# Fitting a minibinder to the loops of a Nudix hydrolase

A surface made largely of loops poses an awkward chemical problem. Its charged side chains, hydroxyls and exposed backbone groups are already well served by water, and a binder has to replace the hydrogen bonds it displaces. The target here, a Nudix hydrolase domain-containing protein from flowering plants (Mesangiospermae), presented such a site.

Target sequence: MEQNAAKPPAPRVAVVLFLLKDESVLLGRRCSSVGDSTFALPGGHLEFGESFEECAARELKEETGLEINKTELLTVTNNVFLEEPKPCHYVTVFLRANLADPEQVPQNLEPEKCYGWDWYAWDNLPNPLFLPLEKMVKSGFNPFPDH

Starting minibinder, 94 residues: LRIEVKLRGEPTEEDVRRAERLARKAAEEHPNDAEKMKDAFAKHYEDEGYEVKAARVSPDQDAEPEPGIYVFYVGVVDKKTGKELQVIVMIIPN

A model of the two together, with the target as the first chain:
Amino acid sequence: MEQNAAKPPAPRVAVVLFLLKDESVLLGRRCSSVGDSTFALPGGHLEFGESFEECAARELKEETGLEINKTELLTVTNNVFLEEPKPCHYVTVFLRANLADPEQVPQNLEPEKCYGWDWYAWDNLPNPLFLPLEKMVKSGFNPFPDH
Amino acid sequence: LRIEVKLRGEPTEEDVRRAERLARKAAEEHPNDAEKMKDAFAKHYEDEGYEVKAARVSPDQDAEPEPGIYVFYVGVVDKKTGKELQVIVMIIPN
């Protein structure tokens, strides 16, 4: 092994979306070198010049064709993956939103990244969850508004 | 160069061997140009009697961009049987 062969990757910012409908959240199974076949939120990398809201809306539309209303910032987590084919590090920004029109139905527009999208009741989430989401759920996090 | 192949749609052993053979051929033809490699991979399926419904290449979303891992997706339909396959190929540099 070369002593100076590689630097660790720089942290990257991901924006992910708790898209809520009634008591359910939109999840899809990942198709990726990281977390393959685990259920995760829609989202993606923050691009230069985007707000968090712009990023979430863009990624959701690219992945599903869905349009959302105003977003709210929920939390930020720090996720380091050391045991994958190559290490990666995400600062993950979690937003919440509702559909602009509740009658919209998700499409699977990027099949190389996702096996499909569906709605899952928060009290009956699928398994396995992508690890960052699993950790949040196990910690007692709840994306639904208090009322 | 390592090539990992995953097929969806009830693949046979022959389907897997074809995918690996065609992916390796494309990678040898265009070792440094992912877009040309994708186009070659799709064309090789067409030459073997498949209709290509979609072809995509992306850097693996979680890997470092250099040296990059690339993920290729080719959705194909066998013109003789109508069998649909989704072919996903990960190209991993040494």
């Amino acid at each position: 092994m070369e002593q100076n062969a590689a630097k660790p990757p720089a942290p990257r910012v991901a924006v992910v979306l708790f898209l809520l409908k009634d008591e359910s959240v939109l999840l899809g199974r990942r198709c990726s070198s990281v977390g393959d076949s685990t259920f995760a939120l829609p989202g993606g990398h923050l691009e230069f010049g985007e707000s968090f809201e712009e990023c979430a809306a863009r990624e959701l539309k690219e992945e599903t064709g869905l349009e959302i209303n105003k977003t709210e910032l929920l939390t930020v987590t720090n996720n380091v993956f050391l045991e994958e084919p190559k290490p990666c590090h995400y600062v993950t920004v979690f937003l919440r939103a509702n559909l602009a029109d509740p009658e919209q139905v998700p499409q699977n527009l990027e099949p190389e990244k996702c096996y499909g999208w569906d709605w899952y009741a928060w009290d009956n989430l699928p398994n396995p969850l992508f690890l960052p989401l699993e950790k949040m759920v196990k910690s007692g996090f709840n994306p639904f508004p208090d009322h | 160069l390592r090539i990992e192949v995953k097929l969806r749609g009830e693949p046979t052993e022959e389907d897997v061997r074809r995918a690996e053979r065609l992916a390796r051929k494309a990678a040898e033809e265009h070792p440094n140009d992912a877009e040309k490699m994708k186009d070659a991979f799709a064309k090789h399926y067409e030459d073997e009697g498949y209709e290509v419904k979609a072809a995509r290449v992306s850097p693996d979303q979680d890997a470092e961009p250099e040296p990059g891992i690339y993920v290729f997706y080719v959705g194909v339909v066998d013109k003789k049987t109508g069998k649909e396959l989704q072919v996903i190929v990960m190209i991993i540099p040494n």

All structures and effects on binding were computed rather than measured, with each outcome taken from how a structure prediction model scored the interface.

The starting binder set its strands against target D36, P111, E112 and Y115, while its loop residues reached target R12, R30, S32 and S33, among others. Each variant was made from, and compared with, the best design so far, called the parent.

## 1. P67D

Binder P67 sat in a loop and only grazed target K86. With aspartate in its place, the variant was superior by the score and became the parent.

D67 rested against target K86, so a negative charge near that lysine may have helped, although no salt bridge appeared. Elsewhere, the backbone of binder Q61 lost a hydrogen bond to target Y90, and binder E4 came close to the like-charged target D36.

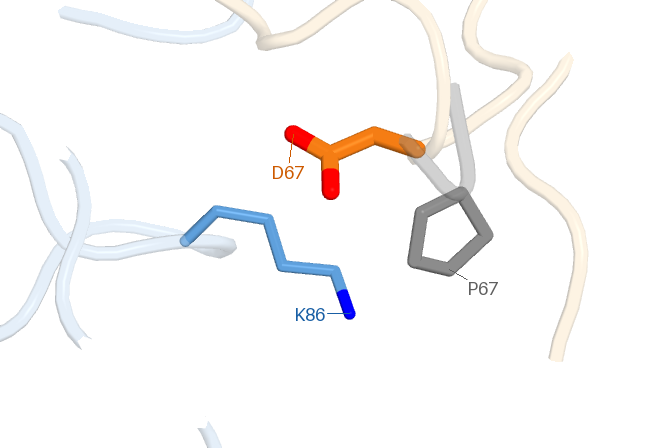
P67D beside target K86, with the old side chain in gray, the new one in orange and target residues in blue. Here and below, any dashes link polar atoms that lie close in one sampled model; the text counts only contacts that most of the models share.

## 2. R8M/V71R

On the binder's first strand, R8 lay against target Y115 and hydrogen-bonded to its backbone, while V71, on the third, touched target E112. The double substitution was inferior by the score.

The binder could not be placed reliably, leaving no new contacts to interpret. Methionine cannot make arginine's hydrogen bond, and arginine may have been too long for position 71, but either could have been responsible.

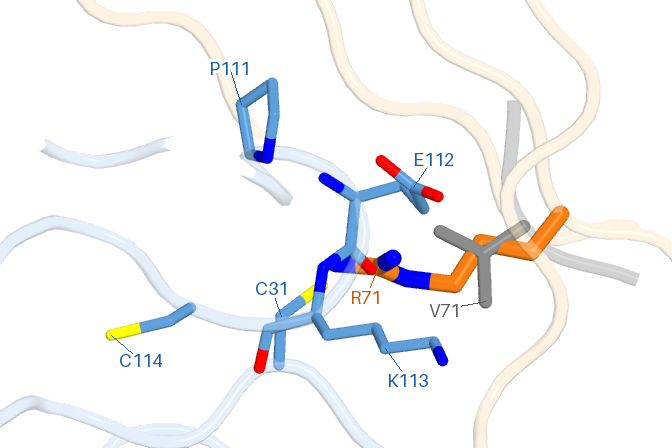
V71R laid onto the parent's pose, near target C31, P111, E112, K113 and C114.

## 3. A54Q/F72G

Neither A54, on the binder's second strand, nor F72, on its third, had a steady contact with the target. Replacing both gave a variant far superior by the score, and the pair was carried forward.

Q54 merely brushed target P111, as G72 did target E112, which hardly explains so large a gain. However, binder R56 picked up target E110, binder I88 met target C31, and the backbone of binder Q61 hydrogen-bonded to target R12. The sheet may have settled differently, though neither substitution could be credited alone.

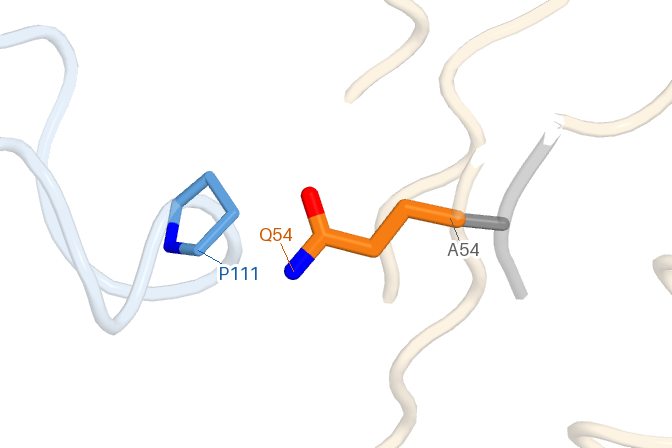
A54Q beside target P111.

## 4. S58V

The second-strand residue S58 touched target E112 and formed a hydrogen bond with it. By the score, valine here was far inferior.

V58 kept only a glancing contact with that glutamate. Binder R56 also left target E110 and P111, while gaining a hydrogen bond to the backbone of target L109. The likely cost was the missing hydroxyl, since valine offers a carboxylate no polar partner.

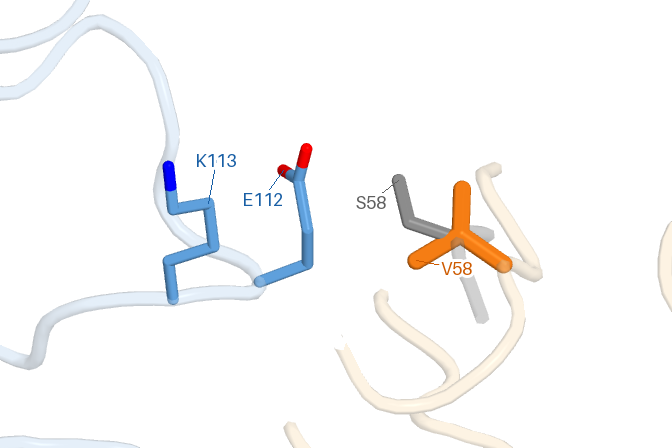
S58V with target E112 and K113.

## 5. Y73R

Binder Y73, on the third strand, lay across target P111 and E112. The arginine variant proved far inferior by the score.

R73 scarcely reached target P111, and binder S58 lost its hydrogen bond to target E112. New contacts from binder Q61 did not compensate. A positive charge looks attractive near a glutamate, but aromatic rings fit well against proline, and that fit probably mattered more.

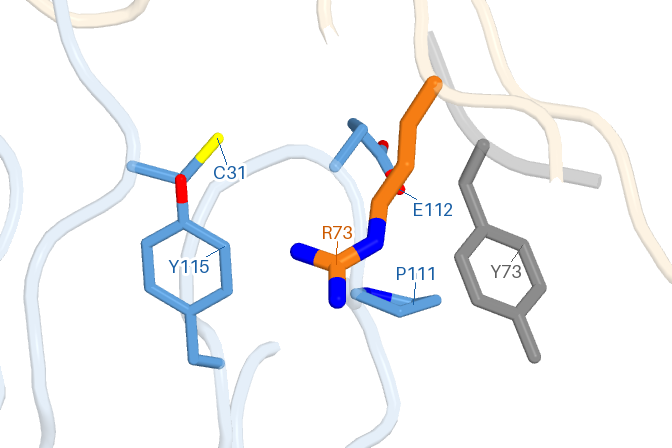
Y73R among target C31, P111, E112 and Y115.

## 6. G72N

The glycine now at position 72 of the third strand made only marginal contact with target E112. Exchanging it for asparagine left the design inferior by the score.

N72 found no steady partner. Binder R56 lost target E110, while binder D60 and Q61 lost hydrogen bonds to target S32 and R12, respectively. The R56 and Q61 contacts had arrived with A54Q/F72G, suggesting that having no side chain here helped other residues into position.

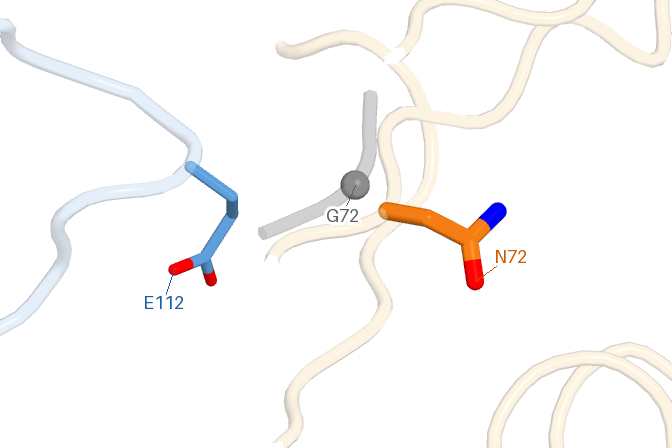
G72N near target E112.

## 7. E4L/E64W

This variant replaced two binder glutamates: E4, on the first strand near the like charge of target D36, and E64, in a loop against target P9. It came out inferior by the score.

L4 made no lasting contact, whereas W64 spread over target P9, A10 and R12. Binder Q61 changed partners, and binder D60 lost its hydrogen bond to target S32. Disturbing the loop may have outweighed any relief of charge repulsion.

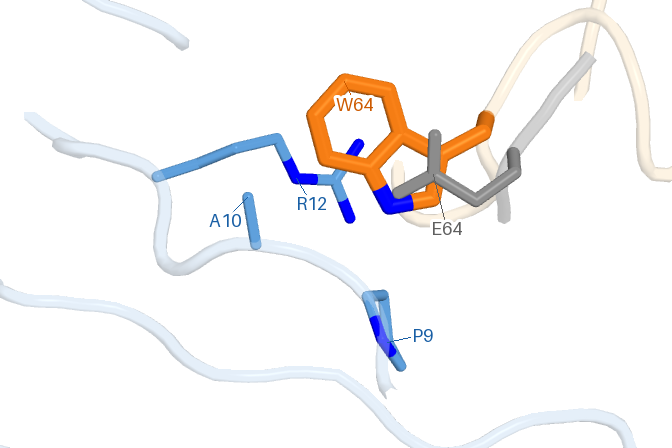
E64W with target P9, A10 and R12.

## 8. K6L/V71R

Binder K6, on the first strand, formed a salt bridge with target D36 and touched target Y115; binder V71 lay against target E112. Together, the substitutions were far inferior by the score.

L6 retained target Y115 but could not keep the salt bridge. R71 contacted target C31, S32 and E112 and hydrogen-bonded to the C31 backbone, while binder I88 lost C31 and binder D60 lost its bond to S32. The arginine may have displaced useful contacts, although its effect was not separable from losing the lysine.

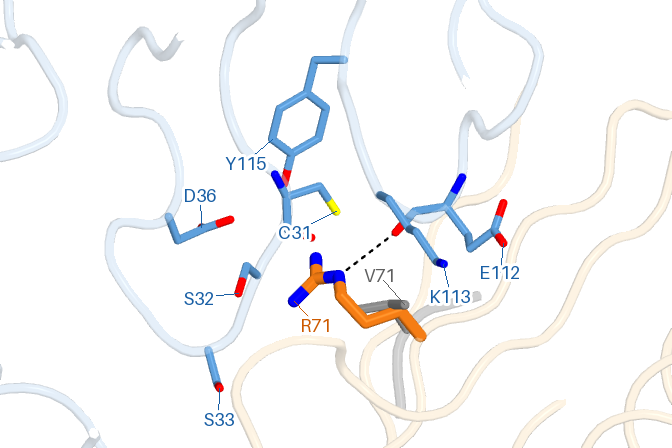
V71R among target C31, S32, S33, D36, E112, K113 and Y115.

## 9. R56W

From the second strand, binder R56 ran along target E110, P111 and E112, forming a salt bridge with the last. Tryptophan made the variant far inferior by the score.

The prediction gave no dependable arrangement of the complex. A rigid, neutral ring was presumably a poor replacement for a flexible cation beside this acidic loop.

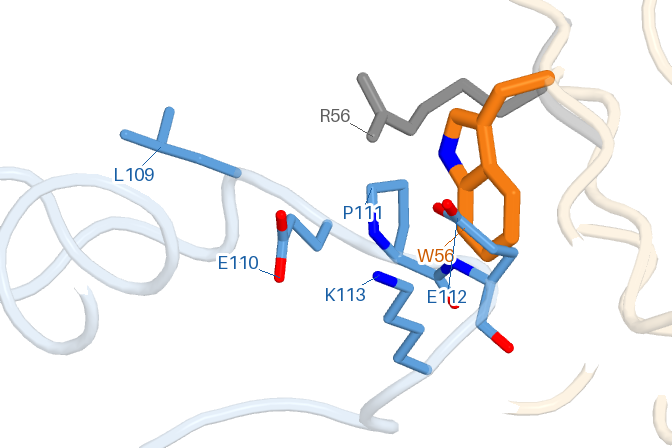
R56W laid onto the parent's pose, beside target L109 through K113.

## 10. R56K/Y73H

Binder R56 and Y73 shared target P111 and E112, with the arginine also reaching target E110. These substitutions kept a positive charge at one position and a ring at the other. The result was far inferior by the score.

H73 still touched both partners, but K56 contacted only target E112, without a salt bridge. Charge alone may therefore have been insufficient, as lysine lacks arginine's broad hydrogen-bonding group. The smaller ring could also have contributed.

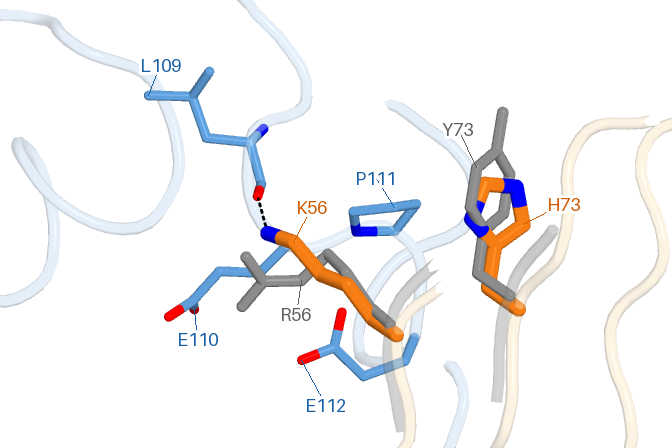
R56K/Y73H with target L109, E110, P111 and E112.

## 11. V77I/I88Y

V77, on the binder's third strand, had no steady target contact, while I88, on the fourth, touched target C31 and Y115. Enlarging both produced a design superior by the score, which became the parent.

I77 remained without a partner, and Y88 lay against target Y115. Binder V71 now met target C31, and binder R56 hydrogen-bonded to the backbone of target L109. Contact between the two tyrosines is a plausible benefit, but an indirect effect of I77 could not be excluded.

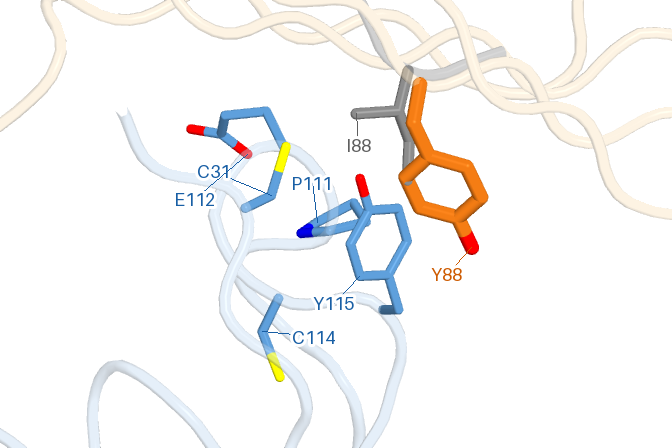
I88Y among target C31, P111, E112, C114 and Y115.

## 12. D60N/Y73T

The binder's loop residue D60 hydrogen-bonded to target S32 and S33, including the S33 backbone, and binder Y73 covered target P111 and E112. Changing both was far inferior by the score.

No trustworthy pose emerged. Asparagine trades a charged oxygen for an amide nitrogen, which may have upset the serine network, while threonine lacks tyrosine's broad face. Either loss might explain the result.

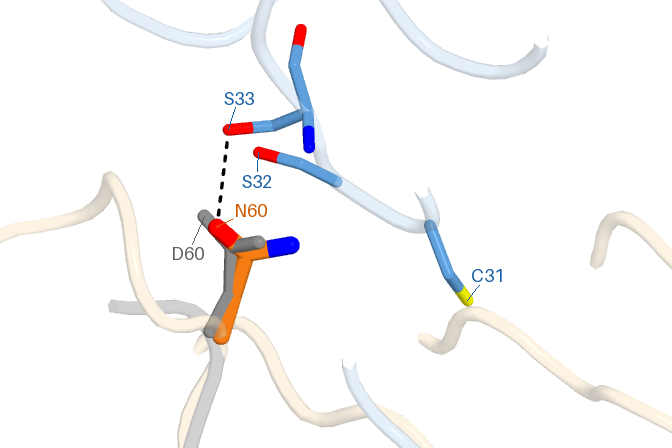
D60N near target C31, S32 and S33.

## 13. S58V/Q61E

Binder S58 hydrogen-bonded to target E112, and the loop residue Q61 used its backbone to bond to target R12. Compared with the parent, this variant was inferior by the score.

E61 preserved the backbone bond and added a salt bridge to target K113, while V58 only skimmed target E112 and K113. The bridge may have softened the loss of serine, although S58V alone had been tested in a different parent.

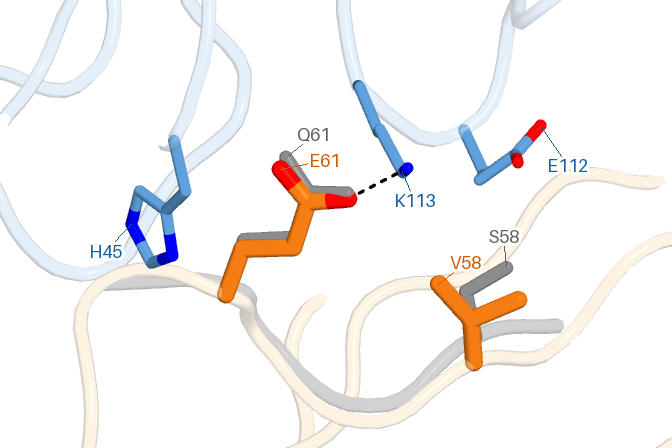
S58V/Q61E with target H45, E112 and K113.

## 14. E64L/M90F

Binder E64 touched target P9 from its loop, and binder M90, on the fourth strand, contacted target S32, S33 and D36. The leucine and phenylalanine combination was inferior by the score.

L64 shifted to target R12, and F90 sat against target C31 and S32. Binder R8, R56 and Q61 each lost a hydrogen bond, although Q61 formed others. Flexible methionine may have suited this uneven surface better, or a hydrophobic residue at 64 may again have unsettled the loop.

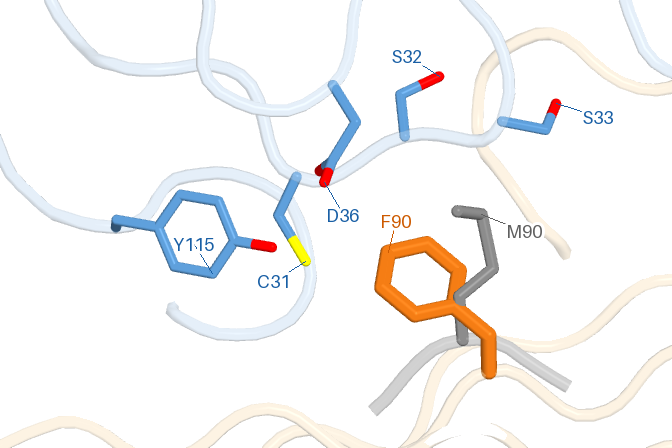
M90F among target C31, S32, S33, D36 and Y115.

## 15. R56P/Y88Q

In this parent, binder R56 engaged the target loop from L109 through E112, and binder Y88 leaned on target Y115. By the score, substituting both was far inferior.

The model could not settle on a bound position. Proline removes the salt-bridging side chain and tends to disrupt strands, making it a likely culprit, though the aromatic ring at 88 was lost too.

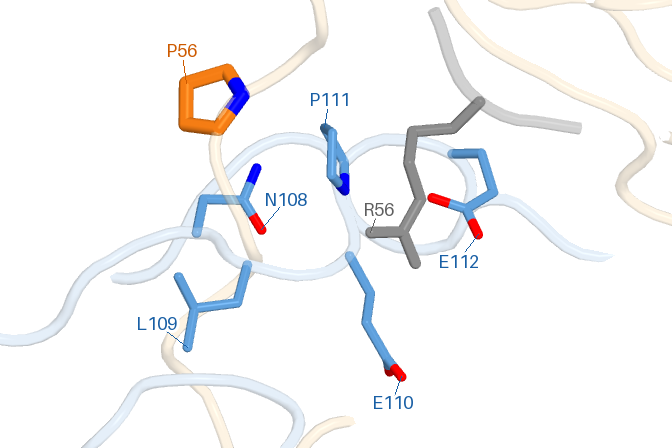
R56P laid onto the parent's pose, beside target N108 through E112.

## 16. D60K/Y88I

Here lysine replaced binder D60, the partner of target S32 and S33, and binder Y88, beside target Y115, reverted to isoleucine. The variant was far inferior by the score.

Its placement was too uncertain to assign contacts. Earlier parents had accommodated I88, so suspicion fell mainly on the lysine, whose side chain cannot accept hydrogen bonds as aspartate does.

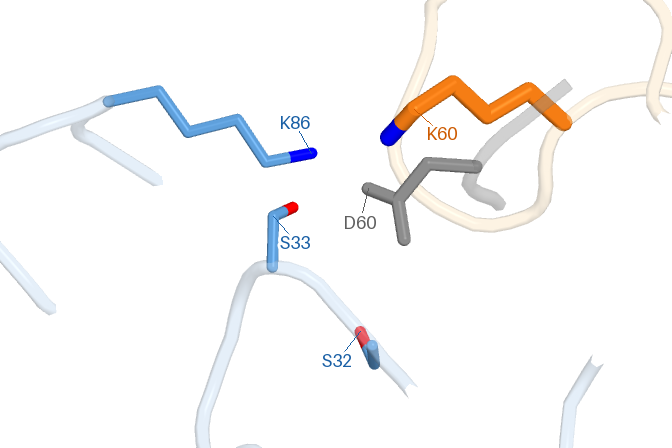
D60K with target S32, S33 and K86.

## What the target asks of a binder

The best design overall was variant 11, carrying A54Q/P67D/F72G/V77I/I88Y. It was far superior to the start by the score, and its interface was predicted with confidence.

Final sequence: LRIEVKLRGEPTEEDVRRAERLARKAAEEHPNDAEKMKDAFAKHYEDEGYEVKQARVSPDQDAEPEDGIYVGYVGVIDKKTGKELQVYVMIIPN

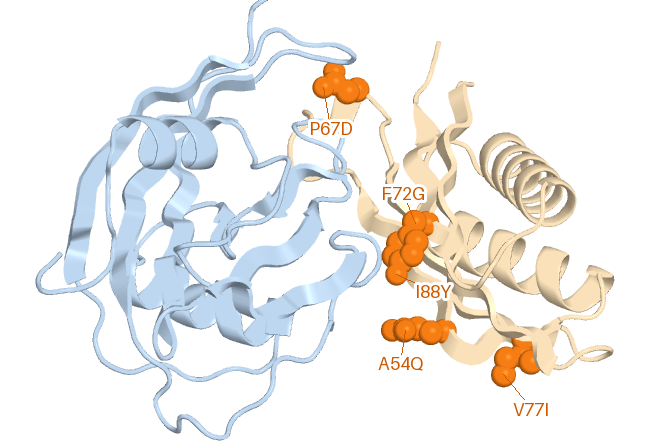
The final complex, with the target in pale blue, the binder in pale orange and side chains that differ from the start as orange spheres.

Against the target's L109 to E112 loop, the predictions favored arginine at binder position 56 for a salt bridge, serine at 58 for a hydrogen bond and tyrosine at 73 for broad contact. Target S32 and S33 appeared best served by aspartate at binder position 60, with methionine at 90 and a compact valine at 71 nearby. Binder K6 paired with target D36, while binder R8 and Y88 met target Y115. Those last six positions were varied only alongside others, so their individual roles were less certain. Binder D62, which linked target R12, R30, S32 and Y90, looked central but was never varied.

Around these contacts, the predictions favored aspartate at binder position 67, near target K86, and glycine at 72. They disfavored removing established polar partners, trading the ring at 73 for a charge, and combinations that put arginine at 71 or hydrophobic residues at 64. Added contacts did little for predicted binding when the existing hydrogen bonds and salt bridges came apart around them.